The starting design is a nanobody modelled against a VapC family toxin from a type II toxin-antitoxin system of Pseudomonadaceae.

Target sequence: MILLDTHILIWAATDDPRLTPKARQMIESALDNGQPVHFSAISLAEVAIKASLAKKSLGVEPDDLRRASLEGGLRELPFVGAHAVALRALPLHEDHKDPHDRMLVAQAQVEGLQLVTADAKLERYGSAVLYLKSR

Starting nanobody: QVQLQESGGGLVQAGGSLRLSCAASGRSLWISAAGWYRQAPGKERELVATIMGLPGIDYADSVRGRFTIARDNAKNTVYLQMNSLNPEDTAVYYCNARVRSYVTGEPYDYWGQGTQVTVSS

Folding the sequences together gives this model.
Amino acid sequence: MILLDTHILIWAATDDPRLTPKARQMIESALDNGQPVHFSAISLAEVAIKASLAKKSLGVEPDDLRRASLEGGLRELPFVGAHAVALRALPLHEDHKDPHDRMLVAQAQVEGLQLVTADAKLERYGSAVLYLKSR
Amino acid sequence: QVQLQESGGGLVQAGGSLRLSCAASGRSLWISAAGWYRQAPGKERELVATIMGLPGIDYADSVRGRFTIARDNAKNTVYLQMNSLNPEDTAVYYCNARVRSYVTGEPYDYWGQGTQVTVSS
């Protein structure tokens, strides 16, 4: 069972060529086999926050992304207290302090999901992260 | 290999309804843009409706309000509900999916064989 990070989610929803062939294959295989593919309320929050900041927009509106994701058969993962508590145990790395990414990793660990990402920096968080290199 | 199979065409009287189905195999339609096109005799193939995650659904002006495109991920199938049909809707209807290669990432258009819709007055 997988959890898509924010960029993977957006790229899948928009048919963006930045979604690597391997990531696309993994998502489609999960859907074809009836395996849950999750997206997080944290990703919706990230999109919303960045849309409010000048020049930080991720190019989609959060309500549109949520609707497209639910209509696409993805499962929404709420962010709850157990996830927030688990965030405290994550190491803080000098070169990775993005709070949205860290919250997603914590959710994946608590829920027994694999966080699918194109960000190599997340691989250091261990087996809960599935880094799909574009090359 | 992506295969698209249309069904649901036929003969219907003006004002009637039909529901077309396009079953896909090999690839999920949610990640790919999918749609319906039609070609009347002596005319070029024209877009009827498209569906993808974002920006969502779009319709040709001539069918807006009468036709509805929908997707059922569990069946990997795209539907076109056609209401208030008129003779100008008579055409061969083709399912299309624009699907990216798992190897190169390049998009390719896949087409079904087409299903005839004939609207009599």

Every structure and binding change here is a computational prediction, with nothing measured at the bench. Residues are numbered sequentially along each chain, not by an antibody scheme.

In the binder's CDR1 loop, Arg27 and Ser28 meet target Glu28, Trp30 lies against target Ala12, Ala13, Gly72 and Leu74, and Ile31 sits alongside. In CDR2, Met52 and Leu54 rest on target Thr14. In CDR3, Arg100 pairs with target Asp15, and Tyr102 reaches target Glu28. Framework residue Asn73 hydrogen-bonds to the target backbone at Glu71 and Gly72. Each round tests a mutation against the working design, meaning the best one so far.

Round 1 puts threonine in place of binder Ser28, and predicted affinity falls steeply. Serine rests against target Glu28, whereas the variant cannot be placed reliably on the target. Threonine keeps the hydroxyl but adds a methyl group near the backbone, which may crowd this spot.

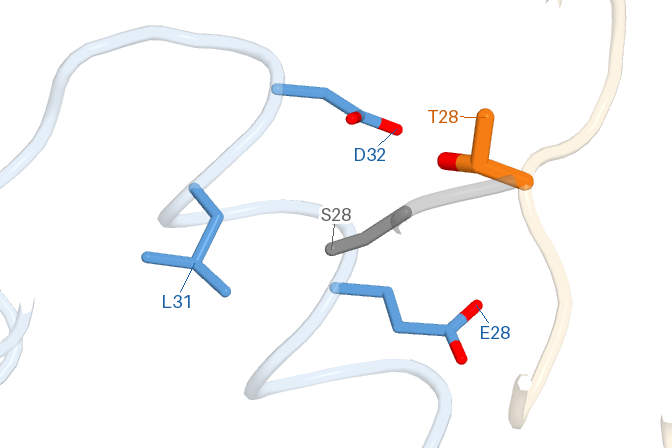
Threonine in place of Ser28, overlaid on the earlier pose near target Glu28, Leu31 and Asp32, with the old side chain gray, the new one orange and target residues blue. Dashes in these pictures mark polar contacts in a single prediction; the description keeps to bonds found in a majority of the models.

Incorporating isoleucine in place of binder Tyr102 is expected to reduce affinity greatly. Tyrosine lies along target Arg24, Gln25 and Glu28 and hydrogen-bonds to the glutamate. The variant has no dependable pose, perhaps because a short side chain branched at its base covers this helix poorly.

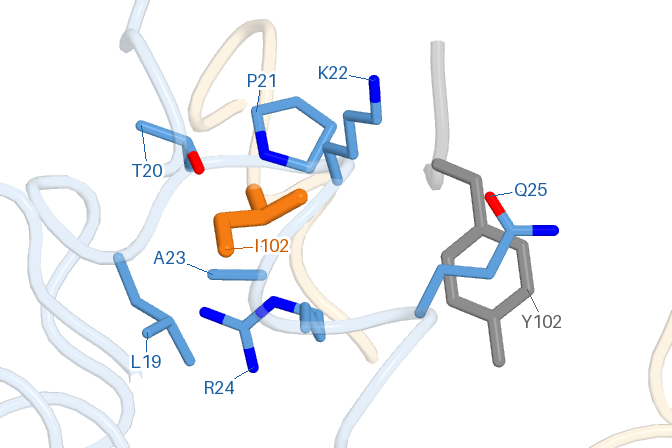
Isoleucine in place of Tyr102, overlaid on the earlier pose near target Pro21, Arg24 and Gln25.

The binder with glycine in place of Leu54 is predicted to bind far less avidly than the working design. Leucine nestles among target Ala13, Thr14, Val60, Asp64, Leu65 and Ala68, with a backbone-to-backbone hydrogen bond to Ala13. Glycine removes the side chain and makes the loop more flexible, either of which could explain why no clear binding arrangement emerges.

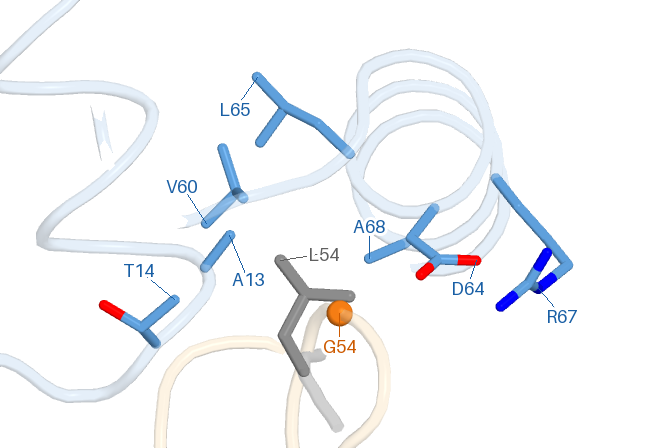
Glycine in place of Leu54, with target Ala13, Thr14, Val60 and Leu65.

The variant with tryptophan in place of binder Arg100 shows much weaker computed binding. Arginine touches target Pro17 and Arg24 and forms a salt bridge with Asp15. Tryptophan removes the positive charge near Arg24, yet the binder's position becomes uncertain, suggesting that the lost bridge or the bulky ring outweighs any relief from repulsion.

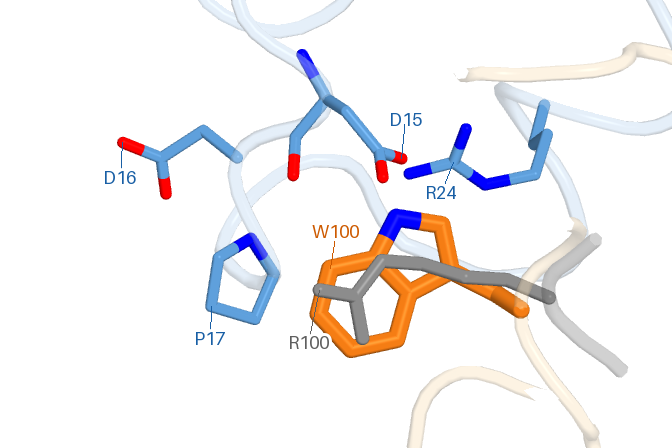
Tryptophan in place of Arg100, superimposed on the earlier pose beside target Asp15, Pro17 and Arg24.

With phenylalanine in place of binder Leu54, modelled engagement with the target fades sharply. Leucine's fit between target Ala13 and Leu65 gives way to an unresolved pose. Both side chains are hydrophobic, so shape probably matters: the site may lack room for a rigid ring.

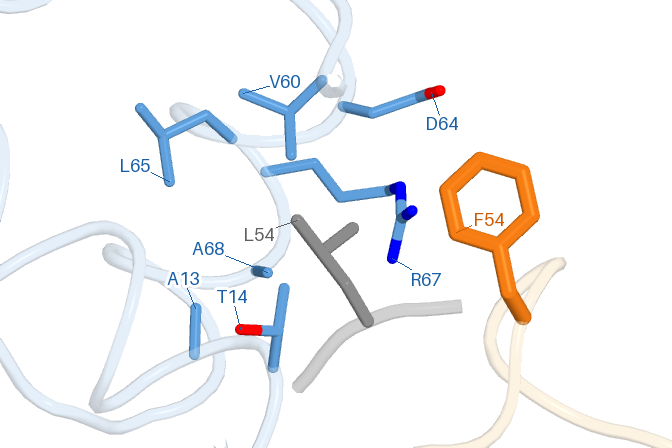
Phenylalanine in place of Leu54, overlaid on the earlier pose among target Ala13, Val60, Leu65 and Ala68.

Round 6 puts glutamine in place of binder Tyr102, giving a large decline in predicted affinity. Glutamine could in principle inherit the hydrogen bond to target Glu28, but no trustworthy pose results. A polar tip alone seems a poor substitute for tyrosine's broad contact with the helix.

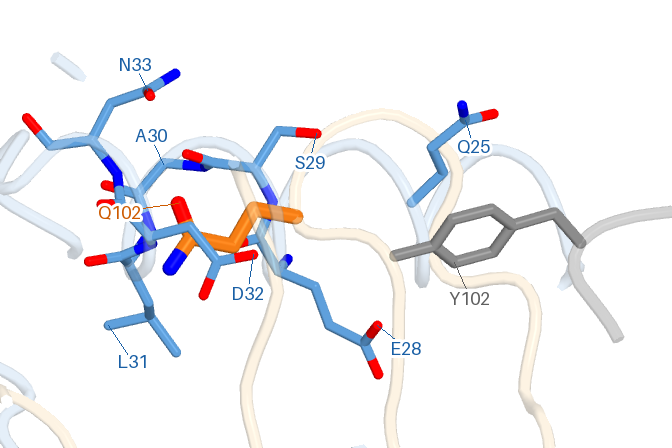
Glutamine in place of Tyr102, superimposed on the earlier pose near target Gln25, Glu28 and Asp32.

Incorporating methionine in place of binder Ile31 is predicted to boost affinity. Isoleucine touches target Ala12, Arg24 and Glu28, while methionine lies against Ala12, Ala13 and Ala68. Its longer, flexible chain plausibly suits this nonpolar patch of alanines. Elsewhere, binder Trp30 gains a hydrogen bond to target Glu28, although binder Leu54 loses touch with target Leu65. Met31 is carried forward in the working design.

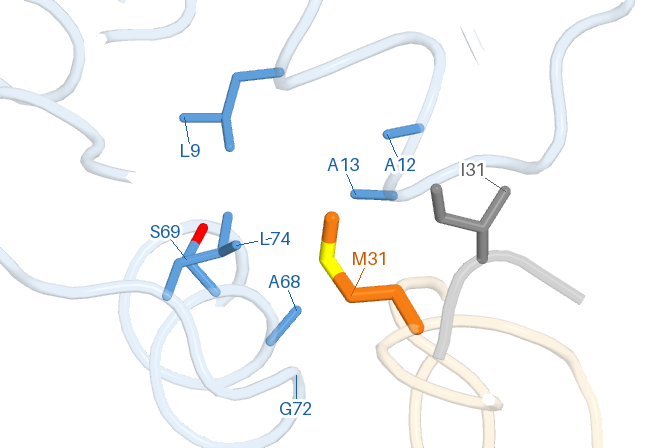
Methionine in place of Ile31, with target Ala12, Ala13 and Ala68.

The binder with alanine in place of Pro55 is expected to bind far less avidly than the working design. Proline only grazes target Arg67, and alanine makes no lasting contact, so direct interactions explain little. Proline restricts the backbone and may hold neighbouring Leu54 in position.

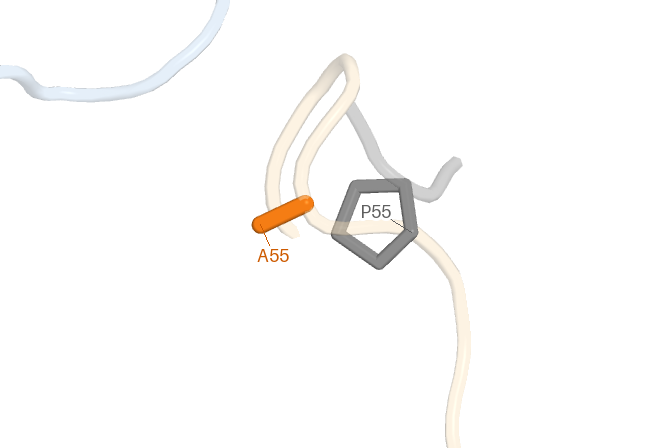
Alanine in place of Pro55, with no target residue near enough to draw.

The variant with glutamate in place of binder Pro55 shows reduced computed binding. Glutamate finds no consistent partner where proline brushed target Arg67, and the binder shifts on the target. As with alanine, binder Trp30 leaves target Ile27 and Glu28. Together these rounds suggest a structural role for the proline.

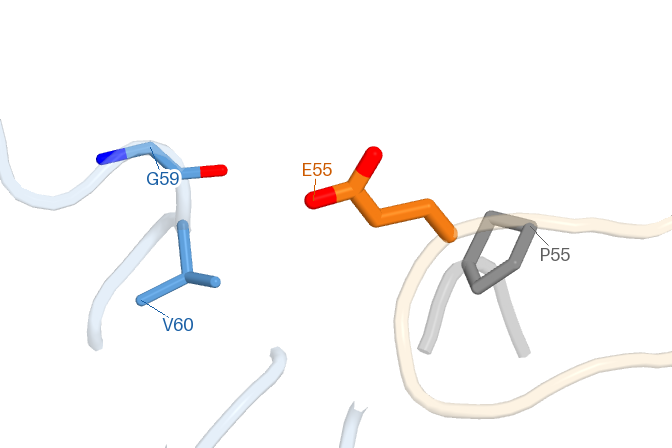
Glutamate in place of Pro55, with target Gly59 and Val60.

With leucine in place of binder Tyr102, predicted engagement remains about steady. Leucine keeps contact with target Arg24 and Gln25 but gives up Glu28, so that hydrogen bond appears dispensable here. Leucine may fit the helix better than isoleucine or glutamine, but those were tried before Met31 arrived, and the background could also account for the difference. The working design keeps tyrosine.

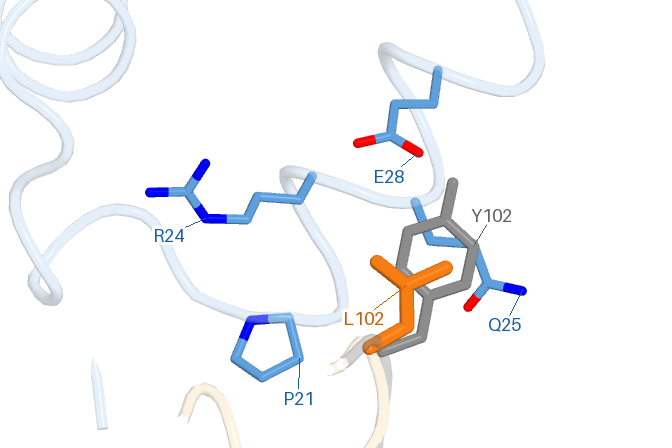
Leucine in place of Tyr102, with target Pro21, Arg24, Gln25 and Glu28.

Round 11 puts methionine in place of binder Ser28, and computed affinity drops far below that of the working design. Serine at this stage only skims target Glu28, Leu31 and Asp32. Methionine presses against Asp32, probably a poor match, since it covers a charged group without offering it a hydrogen bond.

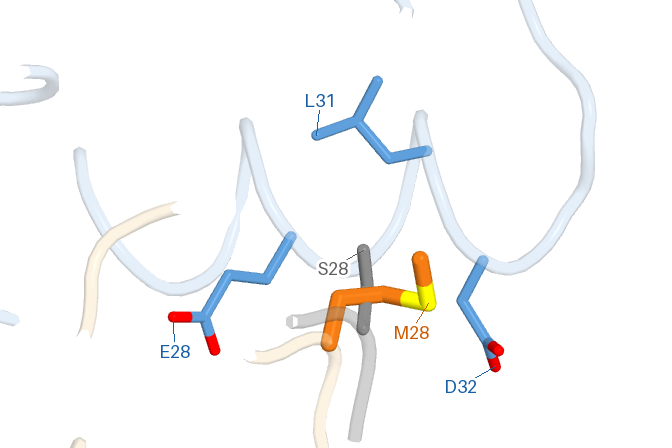
Methionine in place of Ser28, with target Glu28, Leu31 and Asp32.

Incorporating arginine in place of binder Gly53 is expected to leave affinity about the same. Glycine hardly meets the target, while arginine lies against its Ala13, Ala68 and Gly72. Binder Ser28 and Trp30 gain hydrogen bonds to target Asp32, but Trp30 loses contact with target Ala12 and Ile27 and its bond to Glu28. The gains and losses may cancel, and glycine stays.

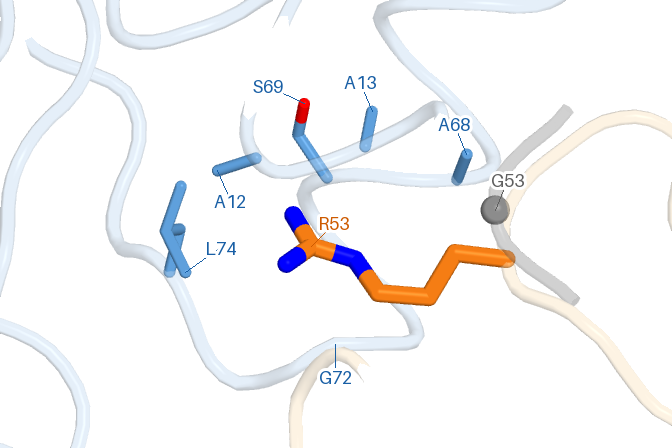
Arginine in place of Gly53, with target Ala13, Ala68 and Gly72.

The binder with glutamate in place of Arg27 is predicted to bind much less avidly. Arginine forms a salt bridge with target Glu28, and the variant has no convincing pose. Reversing the charge likely turns that attraction into repulsion.

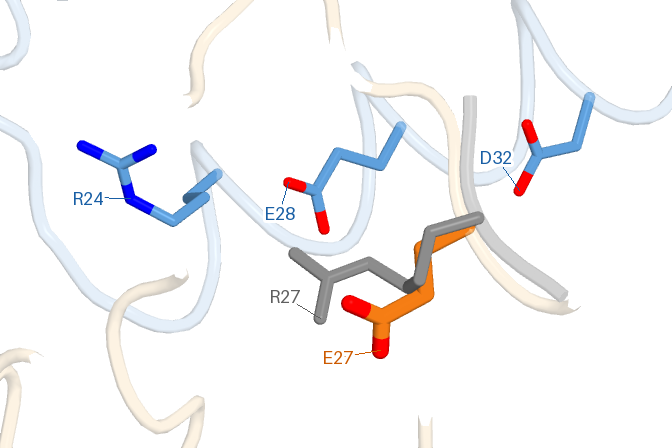
Glutamate in place of Arg27, with target Arg24, Glu28 and Asp32.

The variant with serine in place of binder Arg27 shows greatly reduced modelled binding. Serine scarcely reaches target Glu28, so the salt bridge disappears, and binder Trp30 also lets go of that glutamate. Because serine is neutral, this suggests that avoiding repulsion is not enough: arginine's charge and reach seem valuable in themselves.

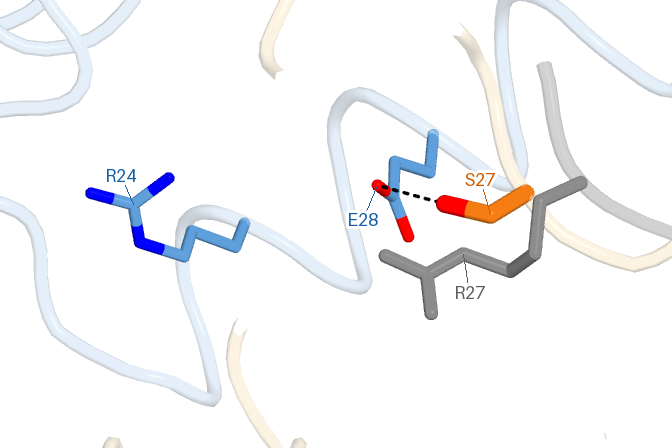
Serine in place of Arg27, with target Arg24 and Glu28.

With asparagine in place of binder Ser28, predicted engagement intensifies. Where serine made only glancing contact, asparagine rests on target Glu28 and hydrogen-bonds to Asp32. Its amide extends farther than the hydroxyl of serine or threonine and, unlike methionine, can donate a hydrogen bond, which may explain the gain. Binder Met31 picks up target Arg24 and Ile27, while binder Trp30 trades its bond to target Glu28 for one to the backbone of Ala68. Asn28 joins the working design.

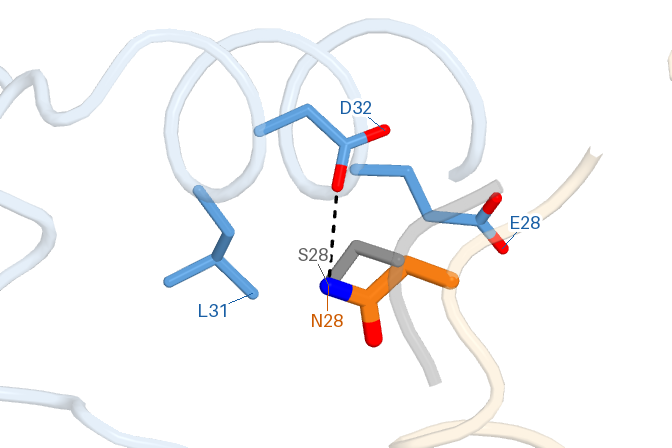
Asparagine in place of Ser28, with target Glu28, Leu31 and Asp32.

The best design overall carries asparagine in place of Ser28 and methionine in place of Ile31. It is predicted to bind far better than the starting design, and its interface is modelled with confidence.

Final nanobody: QVQLQESGGGLVQAGGSLRLSCAASGRNLWMSAAGWYRQAPGKERELVATIMGLPGIDYADSVRGRFTIARDNAKNTVYLQMNSLNPEDTAVYYCNARVRSYVTGEPYDYWGQGTQVTVSS

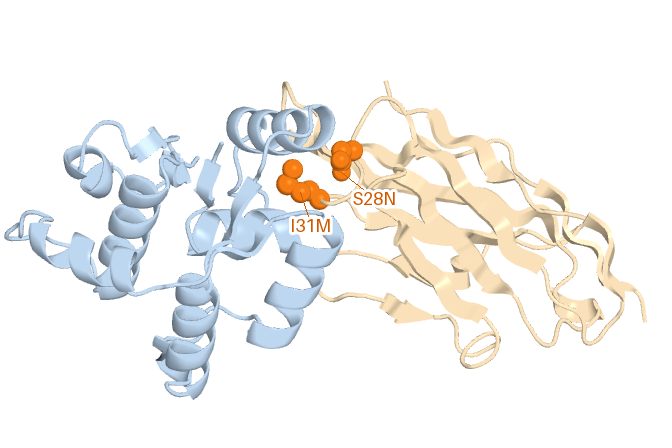
The final complex, with the target pale blue, the binder pale orange and the side chains of Asn28 and Met31 as orange spheres.

For this target, the predictions favor a binder that serves both its acidic residues and the nonpolar surface beside them. Facing target Glu28 and Asp32, they favor a long, positive side chain at binder position 27 and a compact amide at 28, with another arginine at 100 to meet target Asp15. On the surface around target Ala12 and Ala13, they favor flexible methionine at binder position 31 and medium-sized, aliphatic leucine at 54, followed by proline at 55. Binder Trp30, Met52 and Asn73 also form part of the interface, though no mutation tests them. In the Met31 background, binder position 102 accepts tyrosine or leucine, and 53 tolerates arginine without benefit.

The changes to avoid in the binder, on these predictions, are removing either salt-bridging arginine, putting threonine or methionine at 28, putting glycine or an aromatic ring at 54, and replacing Pro55. Isoleucine and glutamine at 102 are also disfavored, at least in the starting background.